# Reshaping an antibody interface with a DUF3253 domain-containing protein

The starting design was an antibody Fv modelled against a DUF3253 domain-containing protein.

Target sequence: MSERDDRIEIENAVSPGHRQRVDRAKYTAMRDALLAVLPAAPPGLSVAEAKDALLPGLPEALFPGGAKAGWWLKAVQLDLEAKGTIERAPGKPVRLFKRPPR

Starting design: VH: QITLKESGPTLVKPTQTLTLTCTVSGFSLTDYDVNWIRQPPGKALEWLGVIDDEDDTNYNAAFMSRLTITKDNSKNQVVLTMNNMDPVDTATYYCARQGPDELGRSLDYWGQGTLVTVSS VL: DIQMTQSPSSLSASVGDRVTITCKASQDIENDLAWYQQKPGKAPKLLIYDASKRLTGVPDRFSGSGYGTDFTFTISSLQPEDIATYFCQQTLTPFLTFGQGTKLEIK

Predicted starting complex, target first:
């Protein structure tokens, strides 16, 4: 196998055209945890509020003691924004919500 | 005590390959990311790339065709390899640690830097 | 890439003066911004992270503020040892970018 199947390529909403390969298991766990806590309508949660809400749902084996949860949340947030899965409501701080399914 | 120290040649001829080693102490490369940054004399800092705690790398697009970052966790070493050096690559080269999660991607500890001169 | 633009490029001030440096990001980076001090011939030193939080051991006279694209770094009462170049860095993405720096001199 010429590529690592345990990686996933992610985009970045604030740096279009840049791609990053990250651990698939950790990405997936953070994505699922974030989507589980975000409201389906604006204004949503701030990034800090979302982090606090999702920490209990993170697998301990992948995020021991919540380690690097902030980094993974930002990576997942920016990827999901690039893909249109979540959206931000403008403001200080910005707030995140899930785009309703069609 | 957290330290990083760059070592390698201080003079390189044009077209040669530069290899710099960053030796770290006081933290584990399995826990923290290490970045390479350079600063041409009198000029701004330029980010070159990063190797993370899981051995994944990201490079500045301007350098990625000739830049490789590797590491050996057991030797506490991060290695920068940069091919086809040119006089414009003359700079002080730094390695720097990305801090704990609460610091985001801020670089909390830097090596002292090593000046690399590219000249005939 | 997220471009970081600092102003001014250089600044001269007297001991005791209030000094203000600005940094603009080309994209919304929320509060993910760091400020560094680089004294001549030395490696950079992290002072401020998350736009406004001082690293442990950084004197109270150093502060930062801002959110989104516009950020400010302030030295409330300039000291002689503050002669340095100051620069910002966006910390949102792994593709790090730095401001071009502000050289601070004492009159």
């Amino acid at each position: 196998m010429s590529e690592r199947d345990d990686r996933i390529e992610i985009e970045n909403a604030v740096s279009p055209g840049h791609r990053q390969r990250v651990d698939r298991a950790k990405y997936t766990a953070m994505r699922d945890a974030l989507l589980a806590v975000l409201p389906a309508a604006p204004p949503g949660l701030s990034v800090a509020e979302a982090k606090d809400a999702l920490l209990p749902g993170l697998p301990e084996a992948l995020f021991p003691g919540g380690a690097k949860a902030g980094w993974w949340l930002k990576a997942v947030q920016l990827d999901l924004e690039a893909k249109g899965t979540i959206e931000r409501a403008p403001g200080k701080p910005v707030r995140l919500f899930k785009r309703p399914p069609r | 005590q957290i330290t990083l120290k760059e070592s390698g040649p201080t003079l390189v001829k044009p077209t040669q390959t530069l290899t710099l080693t960053c030796t770290v102490s006081g933290f584990s490369l399995t826990d923290y990311d290490v970045n390479w940054i350079r600063q041409p004399p009198g000029k701004a800092l330029e980010w070159l790339g990063v190797i993370d705690d899981e051995d994944d790398t990201n490079y500045n697009a301007a350098f990625m065709s000739r830049l490789t970052i590797t590491k050996d966790n057991s030797k506490n070493q991060v290695v920068l390899t940069m091919n086809n050096m040119d006089p414009v690559d003359t700079a002080t080269y730094y390695c720097a640690r990305q801090g704990p999660d609460e610091l985001g991607r801020s670089l909390d500890y830097w090596g002292q830097g090593t000046l690399v001169t590219v000249s005939s | 890439d997220i471009q970081m633009t600092q102003s001014p490029s250089s600044l001269s001030a007297s001991v005791g003066d209030r000094v203000t440096i600005t940094c603009k990001a080309s994209q919304d980076i929320e509060n993910d911004l760091a400020w560094y001090q680089q004294k001549p011939g030395k490696a950079p030193k992290l002072l401020i992270y998350d736009a406004s939080k001082r690293l442990t051991g950084v004197p109270d006279r150093f502060s930062g503020s801002g959110y989104g694209t516009d950020f400010t770094f302030t030295i409330s009462s300039l000291q002689p040892e503050d002669i340095a170049t100051y620069f910002c860095q966006q910390t949102l993405t792994p593709f790090l970018t730095f401001g071009q720096g502000t050289k601070l001199e004492i009159k």

All structures and binding outcomes here are predictions, with no experiments behind them. Numbering runs sequentially along each chain. Antibody residues are marked heavy or light, and all other numbered residues belong to the target.

The Fv sat with acidic side chains against basic patches. Heavy Asp33 and heavy Asp53 formed salt bridges with Lys68, while heavy Asp101 paired with Lys51 and hydrogen-bonded to the backbone of Gly70 and Trp71. Light Asp28, light Glu30 and light Asp32 between them engaged Lys74 and Arg88.

## CDR-L3 and CDR-H2

In round 1, when light L92I was introduced into the starting design, predicted binding improved. Isoleucine rested against Val14, Lys74 and Leu78 just as leucine had, and light Glu30 ended up near the like-charged Glu81, so the contacts did not explain the gain. This variant became the current lead.

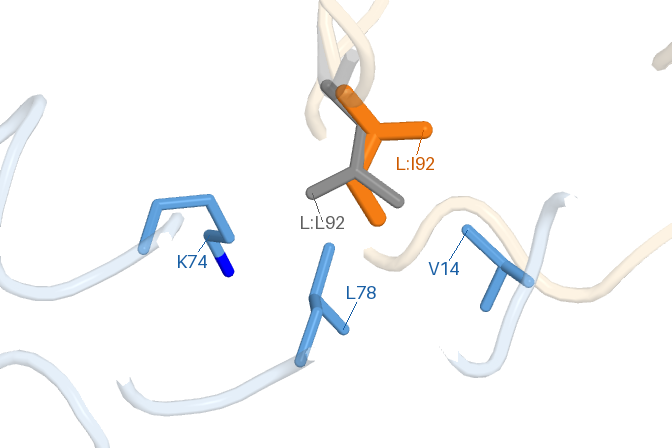
Light L92I beside target Val14, Lys74 and Leu78, with the old side chain gray, the new one orange and target residues blue. Each close-up shows one of several predicted models, with close polar atoms joined by dashes; only those that persist from model to model count as bonds in the text.

Round 2 introduced heavy E54L and light T93E, and what we saw was tighter predicted binding. Heavy Leu54 gave up salt bridges to Arg7 and Lys26 but removed a negative charge near Asp23, packing against Asp23 and Lys26 instead. Light Glu93 hydrogen-bonded to Asn12, Ser15 and His18, in a loop that threonine had only grazed. Either change could have helped, and both were carried forward.

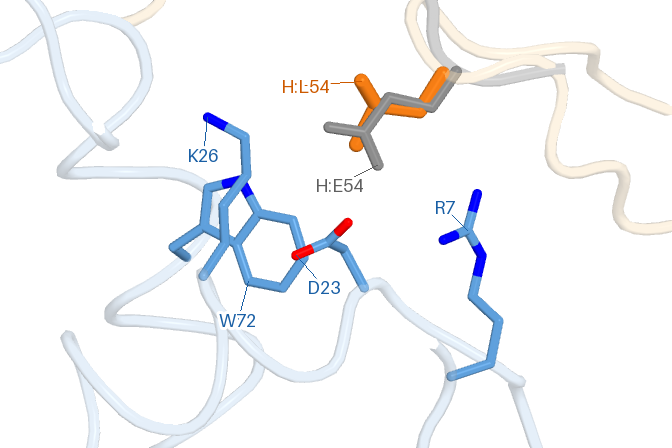
Heavy E54L beside target Arg7, Asp23, Lys26 and Trp72.

Under round 3's light P94V and light F95W, the modelled interaction was essentially unaffected. Valine kept proline's contact with Gln20. The larger tryptophan ring added Asn12 and Arg19 to its neighbours, but light Glu93 lost its hydrogen bond to His18, perhaps offsetting the extra packing. Neither change was kept.

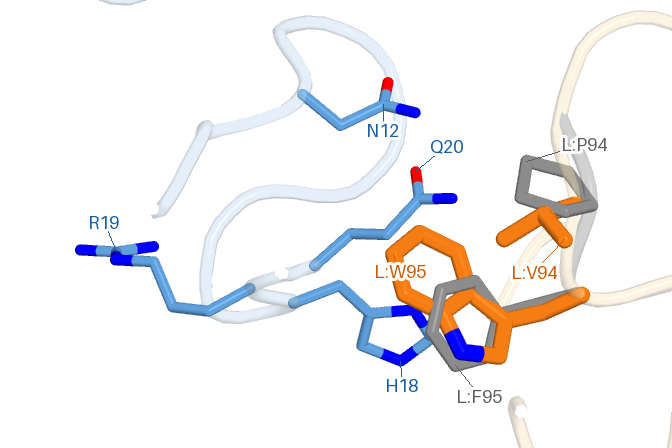
Light P94V and light F95W beside target Asn12, His18, Arg19 and Gln20.

## The loops facing Lys68, Lys74 and Arg88

Round 4 checked heavy D53A and light D28E in silico, and the pair looked like a large downgrade. Alanine lost the packing and salt bridge with Lys68, while the longer light Glu28 only brushed Arg88 despite keeping its charge. Heavy Asp33 and heavy Asp101 also lost their salt bridges, suggesting that the disturbance spread. The current lead stayed.

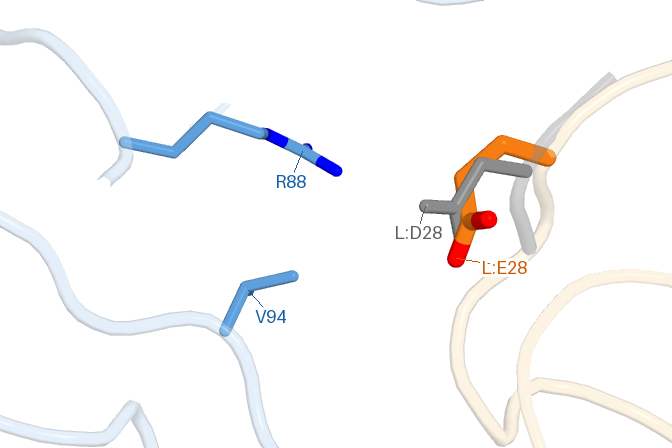
Light D28E beside target Arg88 and Val94.

Round 5's heavy Y32G and light D32F were expected to weaken the complex greatly. Heavy Tyr32 had only skimmed Lys68, whereas light Asp32 had formed a salt bridge with Lys74. No reliable binding pose emerged, so the missing charge and a more flexible heavy loop remained only possible causes. Both changes were dropped.

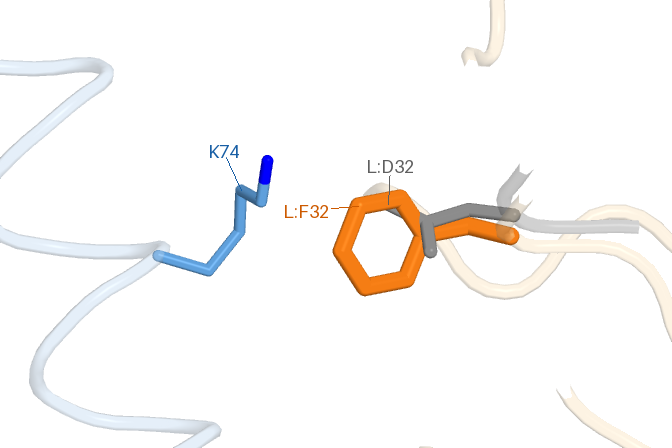
Light D32F beside target Lys74.

## Around Lys26 and Trp71

Had the current lead taken on round 6's reversions, heavy L54E and light I92L, the predicted result would have been weaker binding. Glutamate recovered the Lys26 salt bridge but again sat near Asp23, and its backbone hydrogen bond to Arg7 disappeared. Leucine added contact with Leu78. The cost could not be assigned to either change, and neither was adopted.

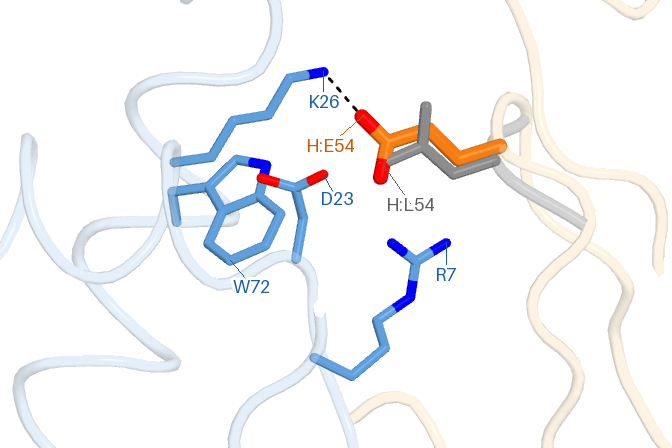
Heavy L54E beside target Arg7, Asp23, Lys26 and Trp72.

When heavy D33P and heavy Q98V were introduced in round 7, computed binding improved. Proline exchanged a Lys68 salt bridge for packing against Trp71, and valine settled against the same residue, which glutamine had scarcely reached. Nonpolar contact with this large aromatic side chain plausibly outweighed the lost bridge, especially as heavy Asp53 still paired with Lys68. Both changes joined the current lead.

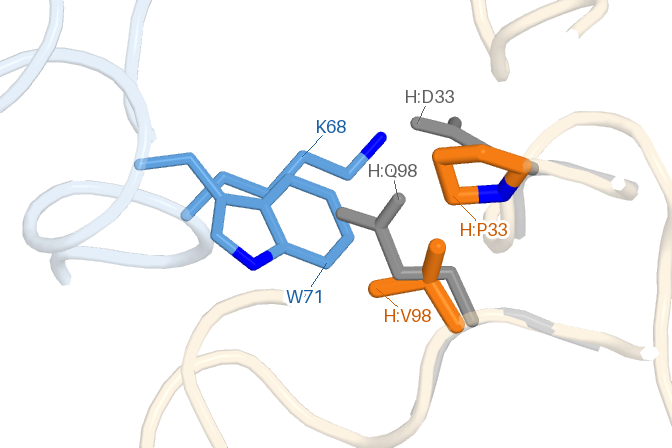
Heavy D33P and heavy Q98V beside target Lys68 and Trp71.

Round 8 introduced heavy L54E alone, and we saw steady predicted binding. Both residues lay against Lys26 and made the backbone hydrogen bond to Arg7. Glutamate's attraction to Lys26 may have balanced its repulsion from Asp23. Leucine stayed, though it held no clear advantage in this background.

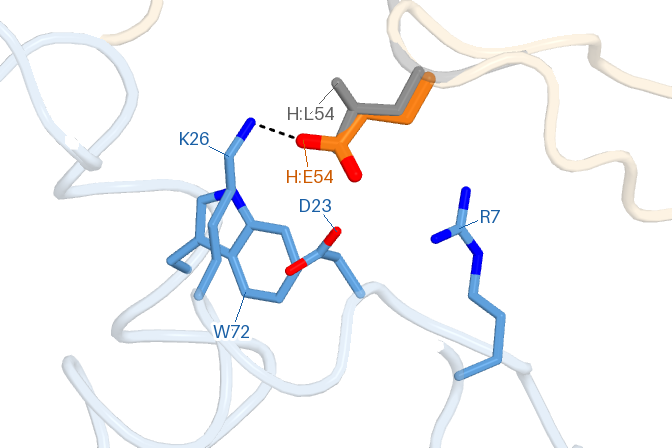
Heavy L54E among target Arg7, Asp23, Lys26 and Trp72.

## CDR-H3 and the light-chain loops

Under round 9's heavy D101T and light D28S, the modelled interaction was strongly disfavoured. Heavy Asp101 had bridged to Lys51 and hydrogen-bonded to the backbone of Ala69, Gly70 and Trp71, while light Asp28 had paired with Arg88. Neutral hydroxyl groups cannot form those salt bridges, though the variant could not be placed well enough to show new contacts. It was set aside.

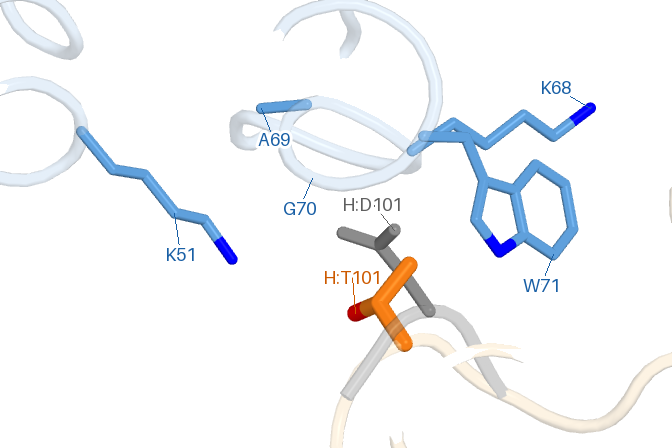
Heavy D101T laid onto the earlier design's pose, beside target Lys51, Ala69, Gly70 and Trp71.

Checked in silico, round 10's heavy D101L and light P94Q looked like a major step down. Leucine still touched Lys68 and Trp71 but lost the salt bridge and backbone hydrogen bonds, and heavy Asp53 lost its own bridge to Lys68. Glutamine preserved the Gln20 contact, which made the heavy change the likelier cause. Neither was retained.

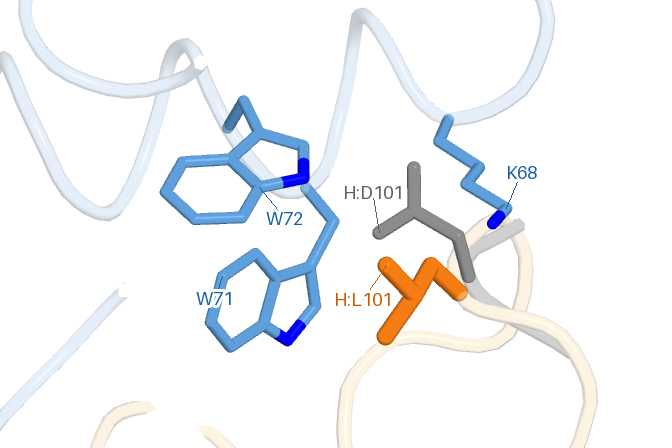
Heavy D101L beside target Lys68, Trp71 and Trp72, with the old binder laid onto the new pose.

In round 11, light E30L and light F95Y were expected to weaken the complex sharply. Glutamate had bridged Lys74 and Arg88, hydrogen-bonded to Gln77 and leaned on Val94. Leucine merely grazed Arg88, suggesting a poor match for this charged patch. Tyrosine kept contact with His18 but lost Gln20, so it may have shared the blame. The current lead stood.

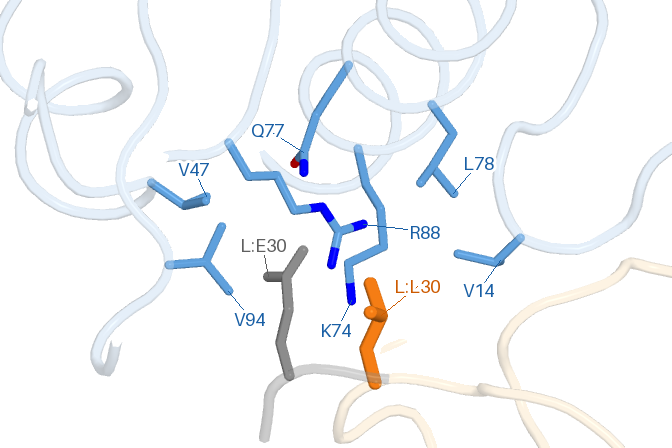
Light E30L beside target Lys74, Gln77, Arg88 and Val94.

Had the binder adopted round 12's heavy D101W and light D28K, the result would have been a large loss of predicted binding. Tryptophan put bulk where a small acid had met Lys51 and the helix backbone, and lysine reversed the charge facing Arg88. Crowding and repulsion were plausible, but the pose was too uncertain to confirm either. Both changes were discarded.

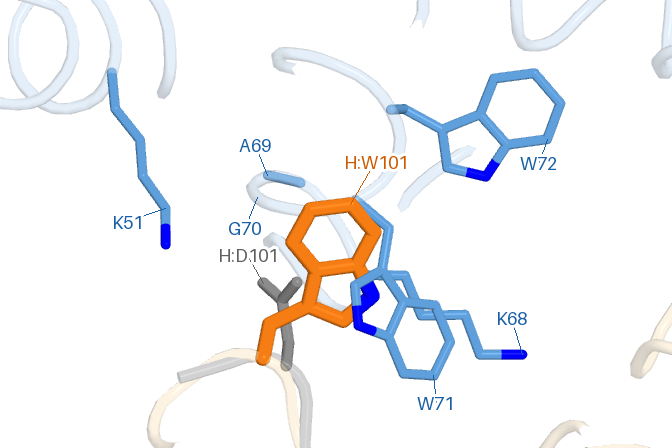
Heavy D101W laid onto the earlier design's pose, beside target Lys51, Lys68, Gly70 and Trp71.

## CDR-L3 beside Val14 and Leu78

When light I92M entered in round 13, predicted binding was left essentially unchanged. The longer, flexible methionine kept Val14 and Lys74 and also reached Leu78, which isoleucine no longer contacted in the current lead. That reach brought no clear benefit, and isoleucine stayed.

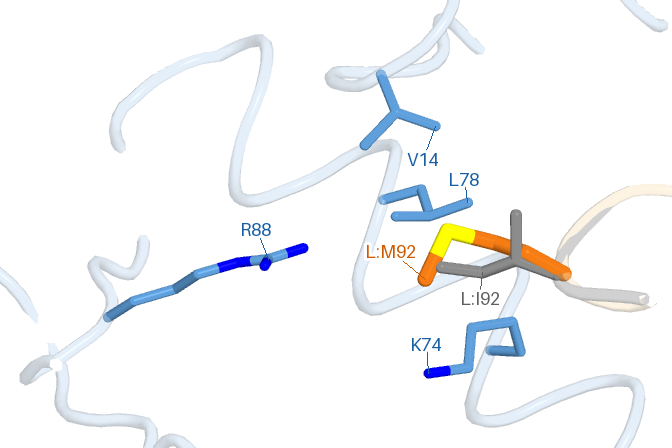
Light I92M beside target Val14, Lys74, Leu78 and Arg88.

With light I92L in round 14, we saw computed binding hold steady. Leucine likewise added Leu78 to the same two contacts and was not kept. Isoleucine's advantage in round 1 therefore seemed to depend on the surrounding design. Neither of round 6's reversions had proved costly alone, although the single tests came after round 7's changes.

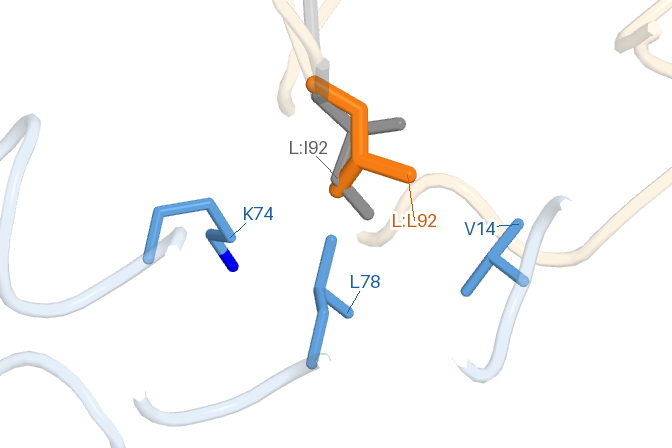
Light I92L beside target Val14, Lys74 and Leu78.

## The heavy chain against Lys51 and Lys68

Under round 15's heavy D101K and heavy R105Y, interaction was predicted to be heavily disfavoured. Lysine replaced the acid paired with Lys51, inviting repulsion, while tyrosine replaced an arginine that had rested on Trp71. No dependable pose was available to test that reading, and the pair was rejected.

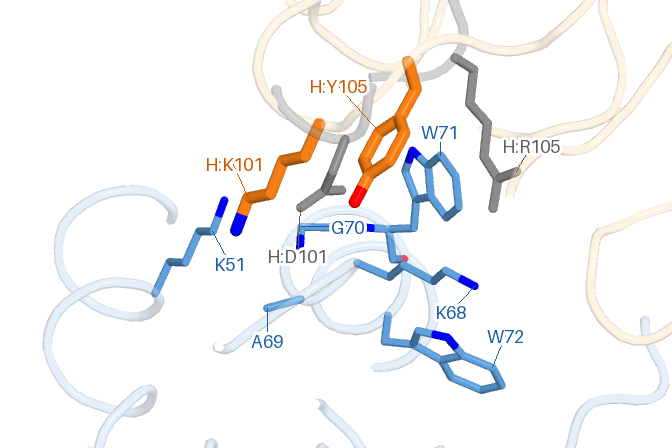
Heavy D101K and heavy R105Y laid onto the earlier design's pose, beside target Lys51, Lys68 and Trp71.

Round 16 checked heavy D53I and heavy D101E in silico, and they looked like a severe downgrade. Isoleucine removed an acidic partner of Lys68. Glutamate kept the charge that had served Lys51, but its extra carbon may have misaligned the backbone hydrogen bonds. With two changes and no trustworthy pose, the cause stayed open, and the current lead remained.

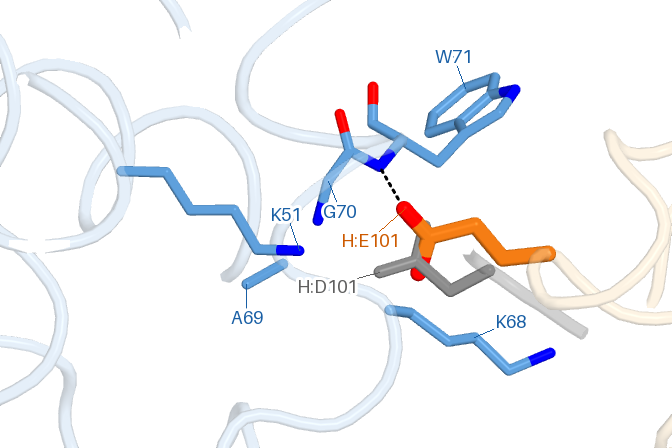
Heavy D101E beside target Lys51, Ala69, Gly70 and Trp71.

## The whole interface

The best design was the one from round 7, carrying heavy D33P, E54L and Q98V with light L92I and T93E. It was predicted to bind far better than the start, through a confidently modelled interface.

Final design: VH: QITLKESGPTLVKPTQTLTLTCTVSGFSLTDYPVNWIRQPPGKALEWLGVIDDLDDTNYNAAFMSRLTITKDNSKNQVVLTMNNMDPVDTATYYCARVGPDELGRSLDYWGQGTLVTVSS VL: DIQMTQSPSSLSASVGDRVTITCKASQDIENDLAWYQQKPGKAPKLLIYDASKRLTGVPDRFSGSGYGTDFTFTISSLQPEDIATYFCQQTIEPFLTFGQGTKLEIK

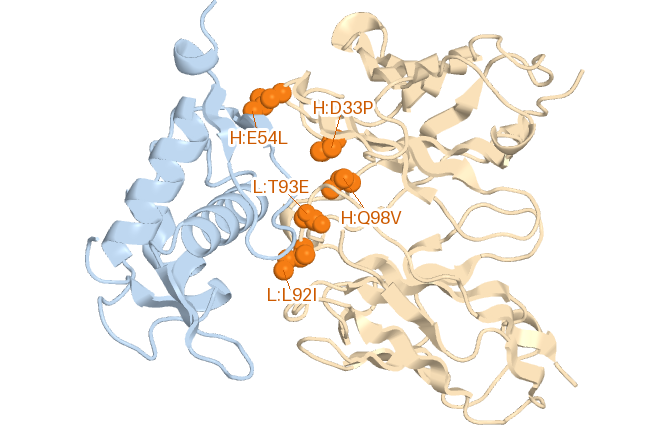
The final complex, with the target pale blue, the binder pale orange and side chains that differ from the start as orange spheres.

The predictions favoured acids facing the target's basic residues: heavy Asp101 at Lys51 and the helix backbone, heavy Asp53 at Lys68, and light Asp28, light Glu30 and light Asp32 at Lys74 and Arg88. Every variant that altered one of these fared far worse, although each carried a second change.

They also favoured compact nonpolar residues at heavy 33 and 98, tested together, against Trp71. Light Glu93 offered hydrogen bonds to the Asn12 to His18 loop, though it was never tested alone. In the final background, light 92 accepted isoleucine, leucine or methionine, and heavy 54 accepted leucine or glutamate. The predictions argued against neutralising, reversing or even lengthening the key acids, and against assuming that a side chain with more contacts would bind more tightly.